Substitutions in a nanobody designed against MlaB

The target was the lipid asymmetry maintenance protein MlaB, from Enterobacteriaceae.

Target sequence: MSASLRWARQGETLNLEGVLEEQTLRPLWDARAEVSRDLRYIALQGLERVDTAGLALLVHLVALASSSGQSVTISGVSPSLQTLARLYNLPSGAFPTDGL

Starting nanobody, numbered sequentially along the chain: EVQLLESGGGEVQPGGSLRLSCAASGFIFEFNDMSWYRQAPGKQREWVSTIEIFGDTDYAESVKGRFTISRDNAKNTLYLQMSSLRAEDTAVYYCAKIPAGALGDYRYPSGVDYWGQGTLVTVKP

This is the structural model for those sequences.
Amino acid sequence: MSASLRWARQGETLNLEGVLEEQTLRPLWDARAEVSRDLRYIALQGLERVDTAGLALLVHLVALASSSGQSVTISGVSPSLQTLARLYNLPSGAFPTDGL
Amino acid sequence: EVQLLESGGGEVQPGGSLRLSCAASGFIFEFNDMSWYRQAPGKQREWVSTIEIFGDTDYAESVKGRFTISRDNAKNTLYLQMSSLRAEDTAVYYCAKIPAGALGDYRYPSGVDYWGQGTLVTVKP
């Protein structure tokens, strides 16, 4: 088995595990409408790696949930992912972390 | 399979305008920075412009103020609006996909993972 992405919804939380990169993310992208329904939290503690395509997908999921009136918080953001978000000058609303 | 297909090249008078298009397939278009490059006869391929995944743009000094890069993510299409064209703009223009997570600078050909086949722009003397 090559590097993989796994996810699960538990209530209003989406948990991501493994690798969120250009080569792994297509199944989650295809499921984005379902995954973003009633979404409040995205938990990233299980992510091992994320690239710029992964960041773009996360921003898109937040936007989809927000267009439905949901407020989303992202937790478990690694230092490398925080660095990517800063390199692109993302506004806080596009990549809403819990701030600690 | 990644494919990039440029169109819109042709002959134009100095001071004229052209709009180039690049139809993209085989990847999630909106998840990659996209660039235009050009190659004049006898010269190395040079960077023209980049549009980033979140919409920020960057231009080579030689084209700043005359060229506008844009993208339509719904149509998987990259554009280059060229105006105030000059003889030195004569070149083959290439669409370029920048890999996600690339450590290289998108302003160099080594930072590109896929190239289109190119479209010729000729500015008449």

Every structure and every effect on binding described here was predicted by computation, not measured.

The first design, A100R, was predicted to be a far weaker binder than the starting nanobody. In the binder's CDR3 loop, Ala100 had rested against the target's Glu22 and Ala53, with a backbone hydrogen bond to Glu22. With arginine there, the nanobody could not be placed reliably on the target. The long side chain may have lacked room, despite the opposite charge nearby.

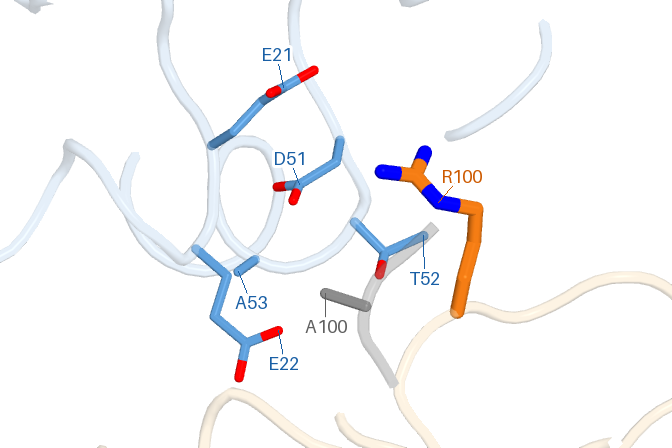
A100R overlaid on the earlier pose, with the old side chain gray, the new one orange, and target residues Glu21, Glu22, Asp51, Thr52 and Ala53 blue. Here and below, any dashes link polar atoms that lie close in one sampled model; the discussion ignores those that don't recur across predictions.

With F54L, in CDR2, the nanobody was expected to bind less tightly than the current lead, still the starting sequence. Phe54 had lain on a hydrophobic target patch formed by Leu55, Ala56, Val59, Tyr88 and Leu90. The variant docked differently, bringing Leu54 to the target's Leu25, Arg26 and Trp29. Leucine is also hydrophobic, so the original patch may have needed the breadth of a ring.

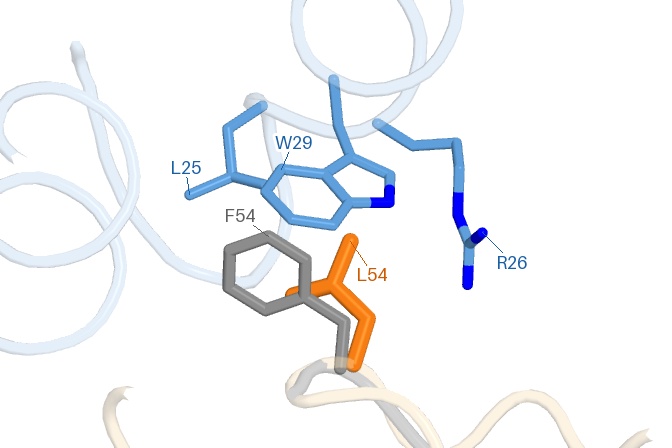
F54L beside target residues Leu25, Arg26 and Trp29, with the old binder overlaid on the new pose.

A100H/G101N left the nanobody less able to bind than the current lead, according to the prediction. His100 formed hydrogen bonds with the target's Glu22, Thr52 and Ala53, but Asn101 gave up the backbone bond that glycine had made to Thr52. In CDR1, Asp33 gained contact with target Tyr88, while Glu30 and Asn32 let go of target Trp29 and Glu22. The new bonds apparently did not repay the losses, though neither substitution could be blamed alone.

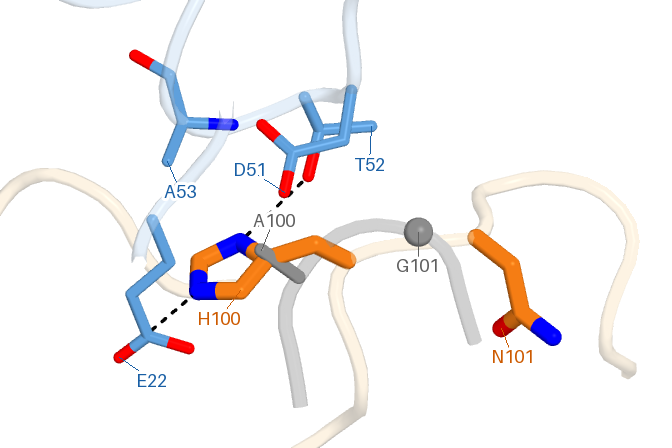
A100H/G101N with target residues Glu22, Asp51, Thr52 and Ala53.

I28E/F54V impaired predicted binding relative to the current lead. Ile28, in CDR1, had leaned on the target's Arg26 and Trp29. In the variant's altered pose, Glu28 met target Tyr88, while Val54 moved to target Leu25, Arg26 and Trp29. The two positions had roughly traded places. The resemblance to F54L suggested that Phe54 helped set the orientation, although the charge at position 28 may also have mattered.

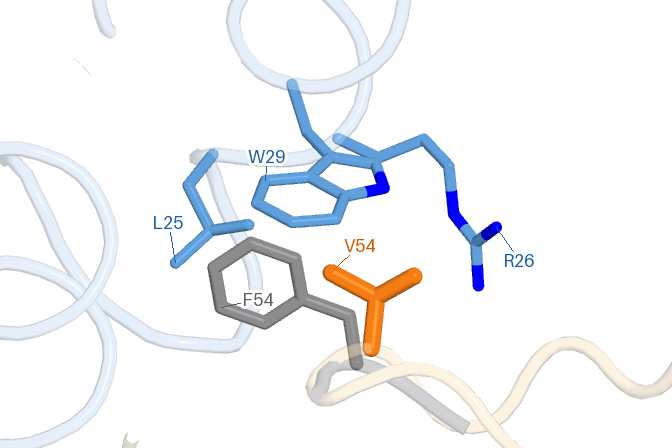
F54V near target residues Leu25, Arg26 and Trp29, with the old binder overlaid on the new pose.

Set against the current lead, I28R/E52D was computed to be a much weaker binder. Ile28 had touched the target's Arg26 and Trp29, and Glu52 in CDR2 had touched its Tyr88, but the variant had no dependable binding arrangement. Repulsion between the new arginine and target Arg26 was one plausible cause, inseparable here from the shortening of the binder's residue 52.

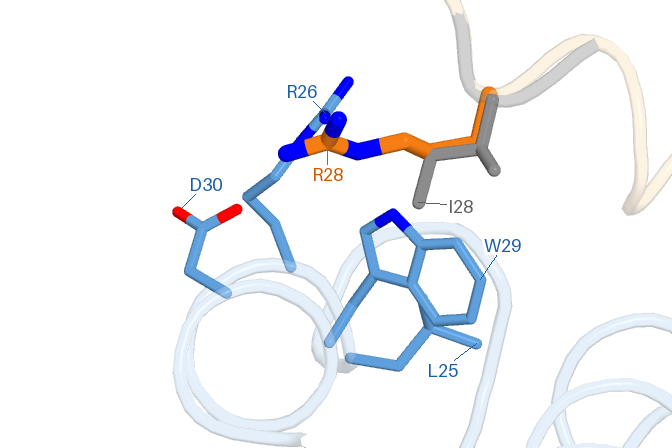
I28R overlaid on the earlier pose, with target residues Leu25, Arg26, Trp29 and Asp30.

The F31A/N32H design was predicted to bind far less tightly than the current lead. In CDR1, Phe31 had nestled among the target's Leu25, Trp29, Ala53, Ala56 and Leu57, and Asn32 had hydrogen bonded to its Glu22. No convincing complex emerged after the change. Alanine probably left that nonpolar surface poorly covered, and histidine may have added to the cost.

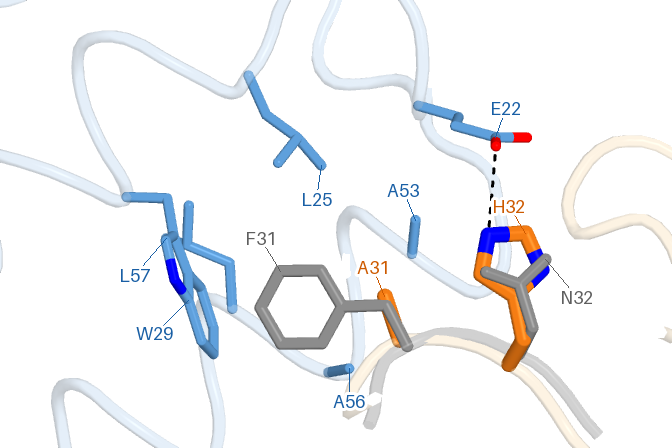
F31A/N32H with target residues Glu22, Leu25, Trp29, Ala53, Ala56 and Leu57.

G101R was expected to make the nanobody better able to bind, and it became the current lead. Arg101, in CDR3, kept the backbone hydrogen bond that glycine had made to the target's Thr52. A positive charge may have suited the acidic target residues nearby, but this design showed no new contact to explain the gain.

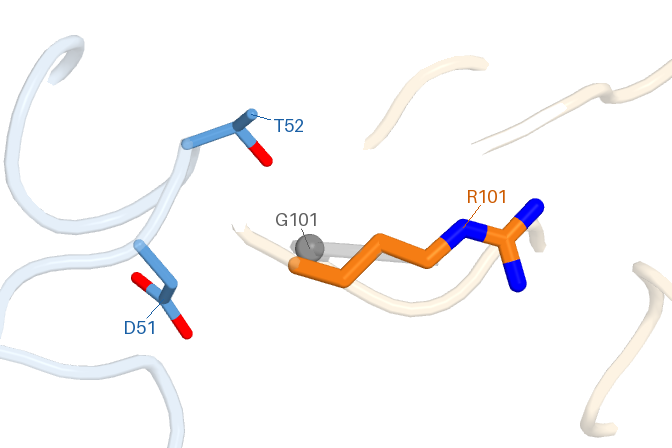
G101R with target residues Asp51 and Thr52.

Adding D33G to the G101R lead weakened predicted binding. In that lead, Asp33 of CDR1 had formed a hydrogen bond with the target's Tyr88, whereas glycine made no lasting contact. A carboxylate is a good acceptor for a tyrosine hydroxyl, and losing that pairing was the likely cost.

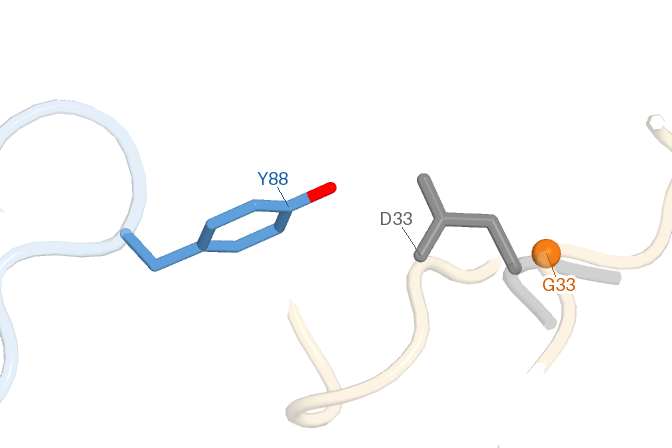
D33G with target residue Tyr88.

F31R was modelled as a far weaker binder than the current lead. Phe31 had occupied the site lined by the target's Leu25, Trp29, Ala53, Ala56, Leu57 and His60, and the arginine variant found no reliable pose. This time position 31 had changed alone, which pointed to a poor match between a charged side chain and this largely hydrophobic site.

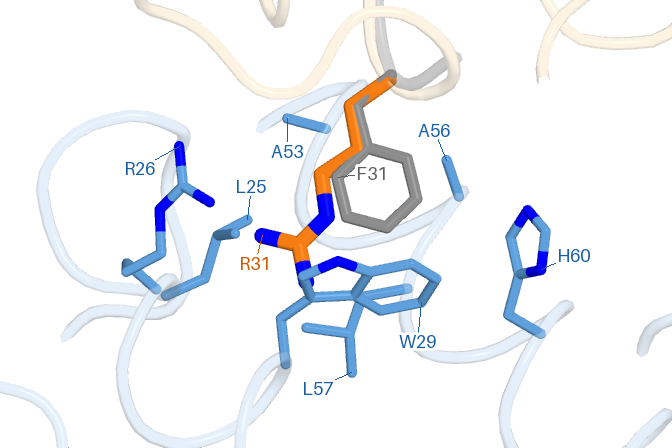
F31R overlaid on the earlier pose, with target residues including Leu25, Trp29, Ala56, Leu57 and His60.

The P99S design was computed to bind more tightly than the current lead, so G101R/P99S was carried forward. Pro99 in CDR3 had only grazed the target's Glu22, and serine had no consistent partner. Elsewhere, the binder's Ile53 reached target Ala56, and its Ala100 gained a hydrogen bond between its own backbone and that of target Thr52. Ala100 also lost contact with target Glu22, and the binder's Asn32 lost its hydrogen bond there. Removing the rigid proline may have let the loop settle more comfortably.

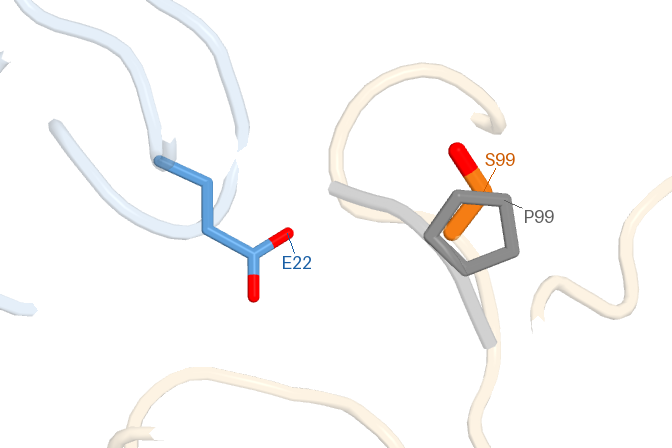
P99S with target residue Glu22.

E52G left the nanobody, by prediction, about as able to bind as the current lead. The binder's Glu52 had lain against target Tyr88, and glycine offered nothing in its place. That contact appeared dispensable, unlike the hydrogen bond from the binder's Asp33 to the same tyrosine. The substitution was not kept.

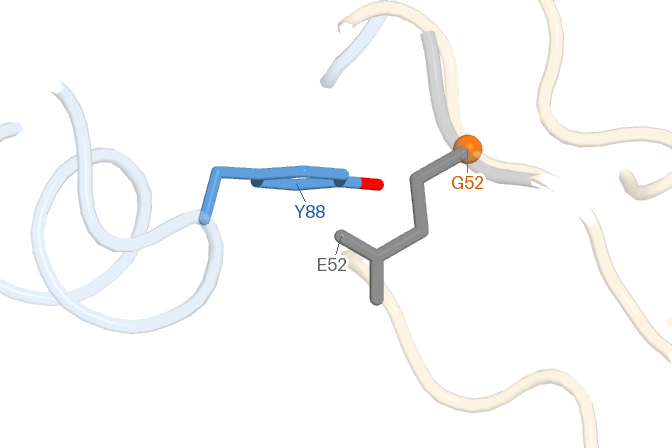
E52G with target residue Tyr88.

L103R made little difference to predicted binding, and the current lead stood. In CDR3, Leu103 had touched the target's Asp51 and Leu84. Arginine retained only Leu84, and the binder's Ala100 slipped away from target Ala53. Tolerance of so different a side chain suggested that position 103 contributed little.

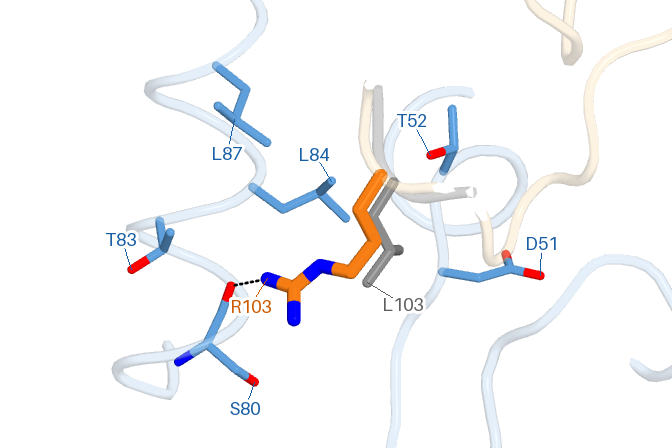
L103R with target residues Asp51, Thr52, Ser80, Thr83, Leu84 and Leu87.

Compared with the current lead, F31Y/D33R was a weaker binder in the prediction. Tyr31 kept the contacts of phenylalanine and added a hydrogen bond to target His60. Arg33, however, merely brushed the target's Thr52 and Tyr88, losing aspartate's bond to the latter. The binder's Asn32 and Glu52 gained hydrogen bonds to target Glu22 and Tyr88, while its Ala100 left target Ala53. Losing Asp33 fitted the D33G result, but a cost from tyrosine could not be excluded.

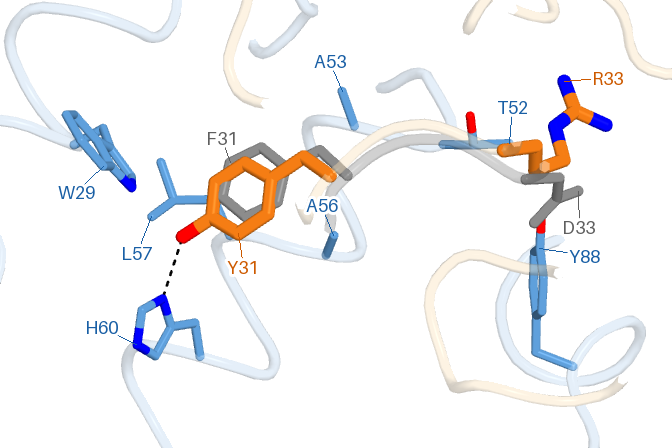
F31Y/D33R with target residues including Trp29, Thr52, His60 and Tyr88.

With A100G, the nanobody was expected to bind about as tightly as the current lead, which stayed in place. Glycine lost alanine's packing against the target's Asp51 and Ala53 but preserved the backbone hydrogen bonds to its Thr52. The binder's Glu30, Asn32 and Leu103 picked up contacts with target His60, Glu22 and Leu87, respectively. At position 100, the backbone seemed to matter more than the methyl group.

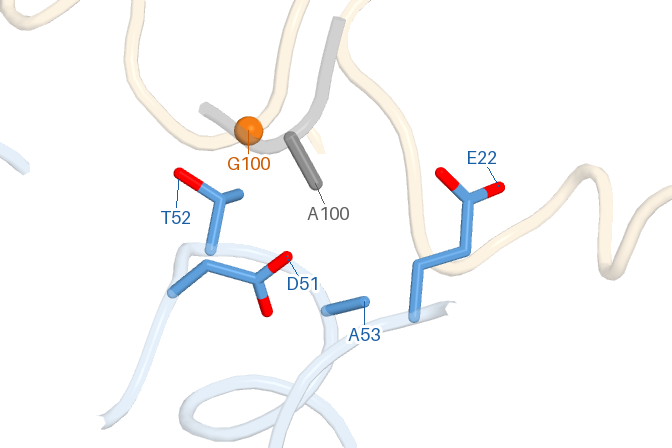
A100G with target residues Glu22, Asp51, Thr52 and Ala53.

N32L/Y108R was predicted to leave the nanobody better able to bind, and both substitutions joined the current lead. Asn32 had scarcely reached the target's Glu22, whereas leucine packed against it. In CDR3, neither tyrosine nor arginine at position 108 made steady contact, and Ala100 and Leu103 lost touch with target Ala53 and Leu84. Leucine may have fitted the nonpolar stem of the glutamate, or Arg108 may have acted indirectly, and the shared change left the credit undecided.

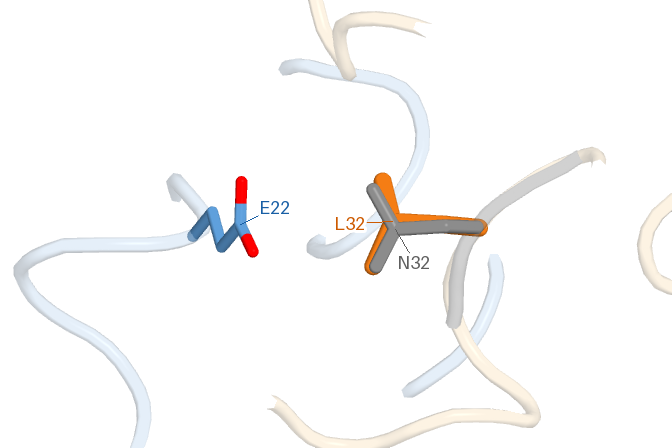
N32L with target residue Glu22.

Repeated on this new lead, A100G made no appreciable difference to computed binding and was not adopted. Glycine gave up alanine's contact with target Asp51 and held on to target Thr52 through its backbone. The binder's Leu103 gained contacts with the target's Asp51 and Leu84, perhaps making up for the small loss.

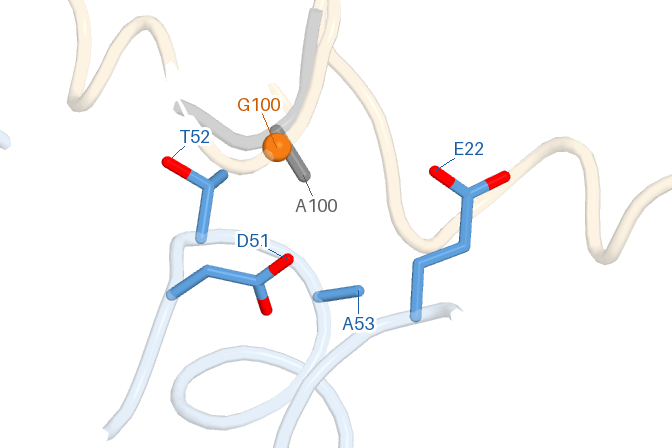
A100G beside target residues Glu22, Asp51, Thr52 and Ala53.

F31M/E52W was modelled as a much weaker binder than the current lead. Met31 still met the target's Trp29, Ala53, Ala56 and Leu57, but missed Leu25 and His60, which phenylalanine had reached. Trp52 lay against target Tyr88, as glutamate had. The binder's Glu30 gained target Trp29, and its Ile53 lost target Thr52. Flexible methionine may have filled the site less well than a ring, or bulky tryptophan may have disturbed CDR2.

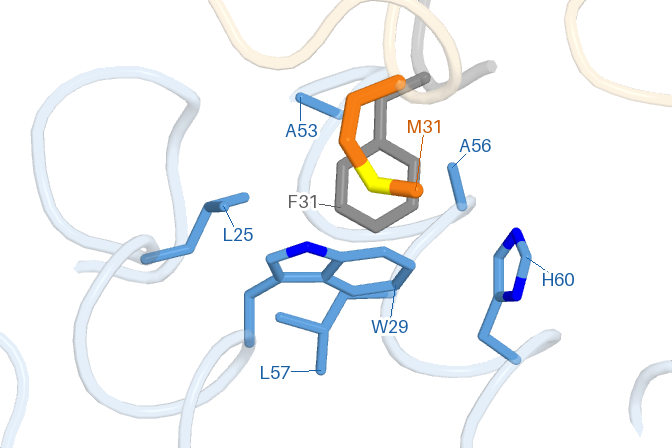
F31M with target residues Leu25, Trp29, Ala53, Ala56, Leu57 and His60.

The A100S design was predicted to bind about as tightly as the current lead and did not replace it. Serine preserved alanine's contacts with the target's Asp51 and Thr52 and added a hydrogen bond to Asp51. That bond may only have replaced ones that both polar groups could make with water.

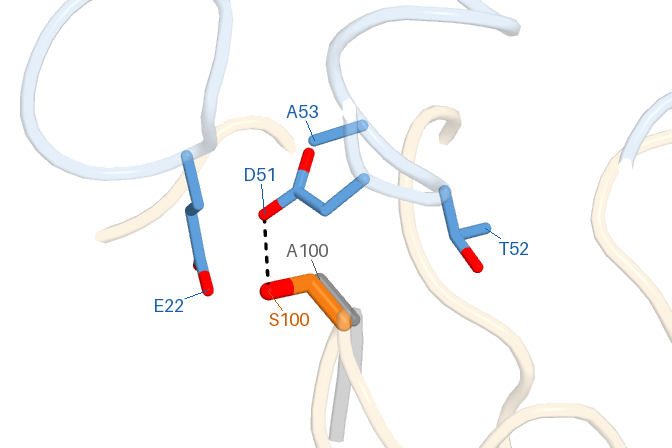
A100S with target residues Glu22, Asp51, Thr52 and Ala53.

The best design overall was N32L/P99S/G101R/Y108R, predicted to bind far better than the starting nanobody, with a confidently modelled interface.

Final sequence: EVQLLESGGGEVQPGGSLRLSCAASGFIFEFLDMSWYRQAPGKQREWVSTIEIFGDTDYAESVKGRFTISRDNAKNTLYLQMSSLRAEDTAVYYCAKISARALGDYRRPSGVDYWGQGTLVTVKP

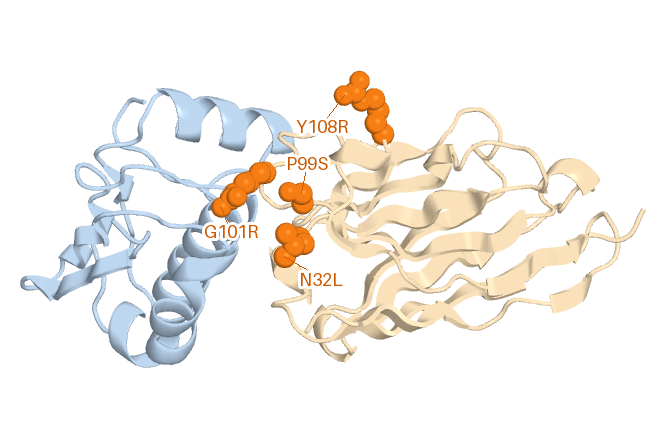
The whole final complex, with the target pale blue, the binder pale orange and the side chains of N32L/P99S/G101R/Y108R as orange spheres.

For this target, the predictions favored a binder anchored by phenylalanines at positions 31 and 54. Phe31 covered the target's Leu25, Trp29, Ala53, Ala56, Leu57 and His60, and Phe54 covered its Ala56, Val59, Tyr88 and Leu90. The binder's Ile28 and Ile53 extended this hydrophobic packing. Every design that replaced either ring fared worse, although several carried a second substitution.

Around that core, the favored design paired its Asp33 with target Tyr88 through a hydrogen bond, and its Lys97 and Arg101 with target Glu22 and Glu21 through salt bridges. The predictions preferred serine to proline at binder position 99, and favored Leu32 and Arg108 as a pair. Position 100 suited a small residue, whether alanine, glycine or serine, with its backbone bonded to target Thr52, while positions 52 and 103 allowed some latitude. The changes to avoid were smaller or charged replacements for the rings, the loss of Asp33, and bulk at position 100. Extra hydrogen bonds alone did not ensure tighter predicted binding.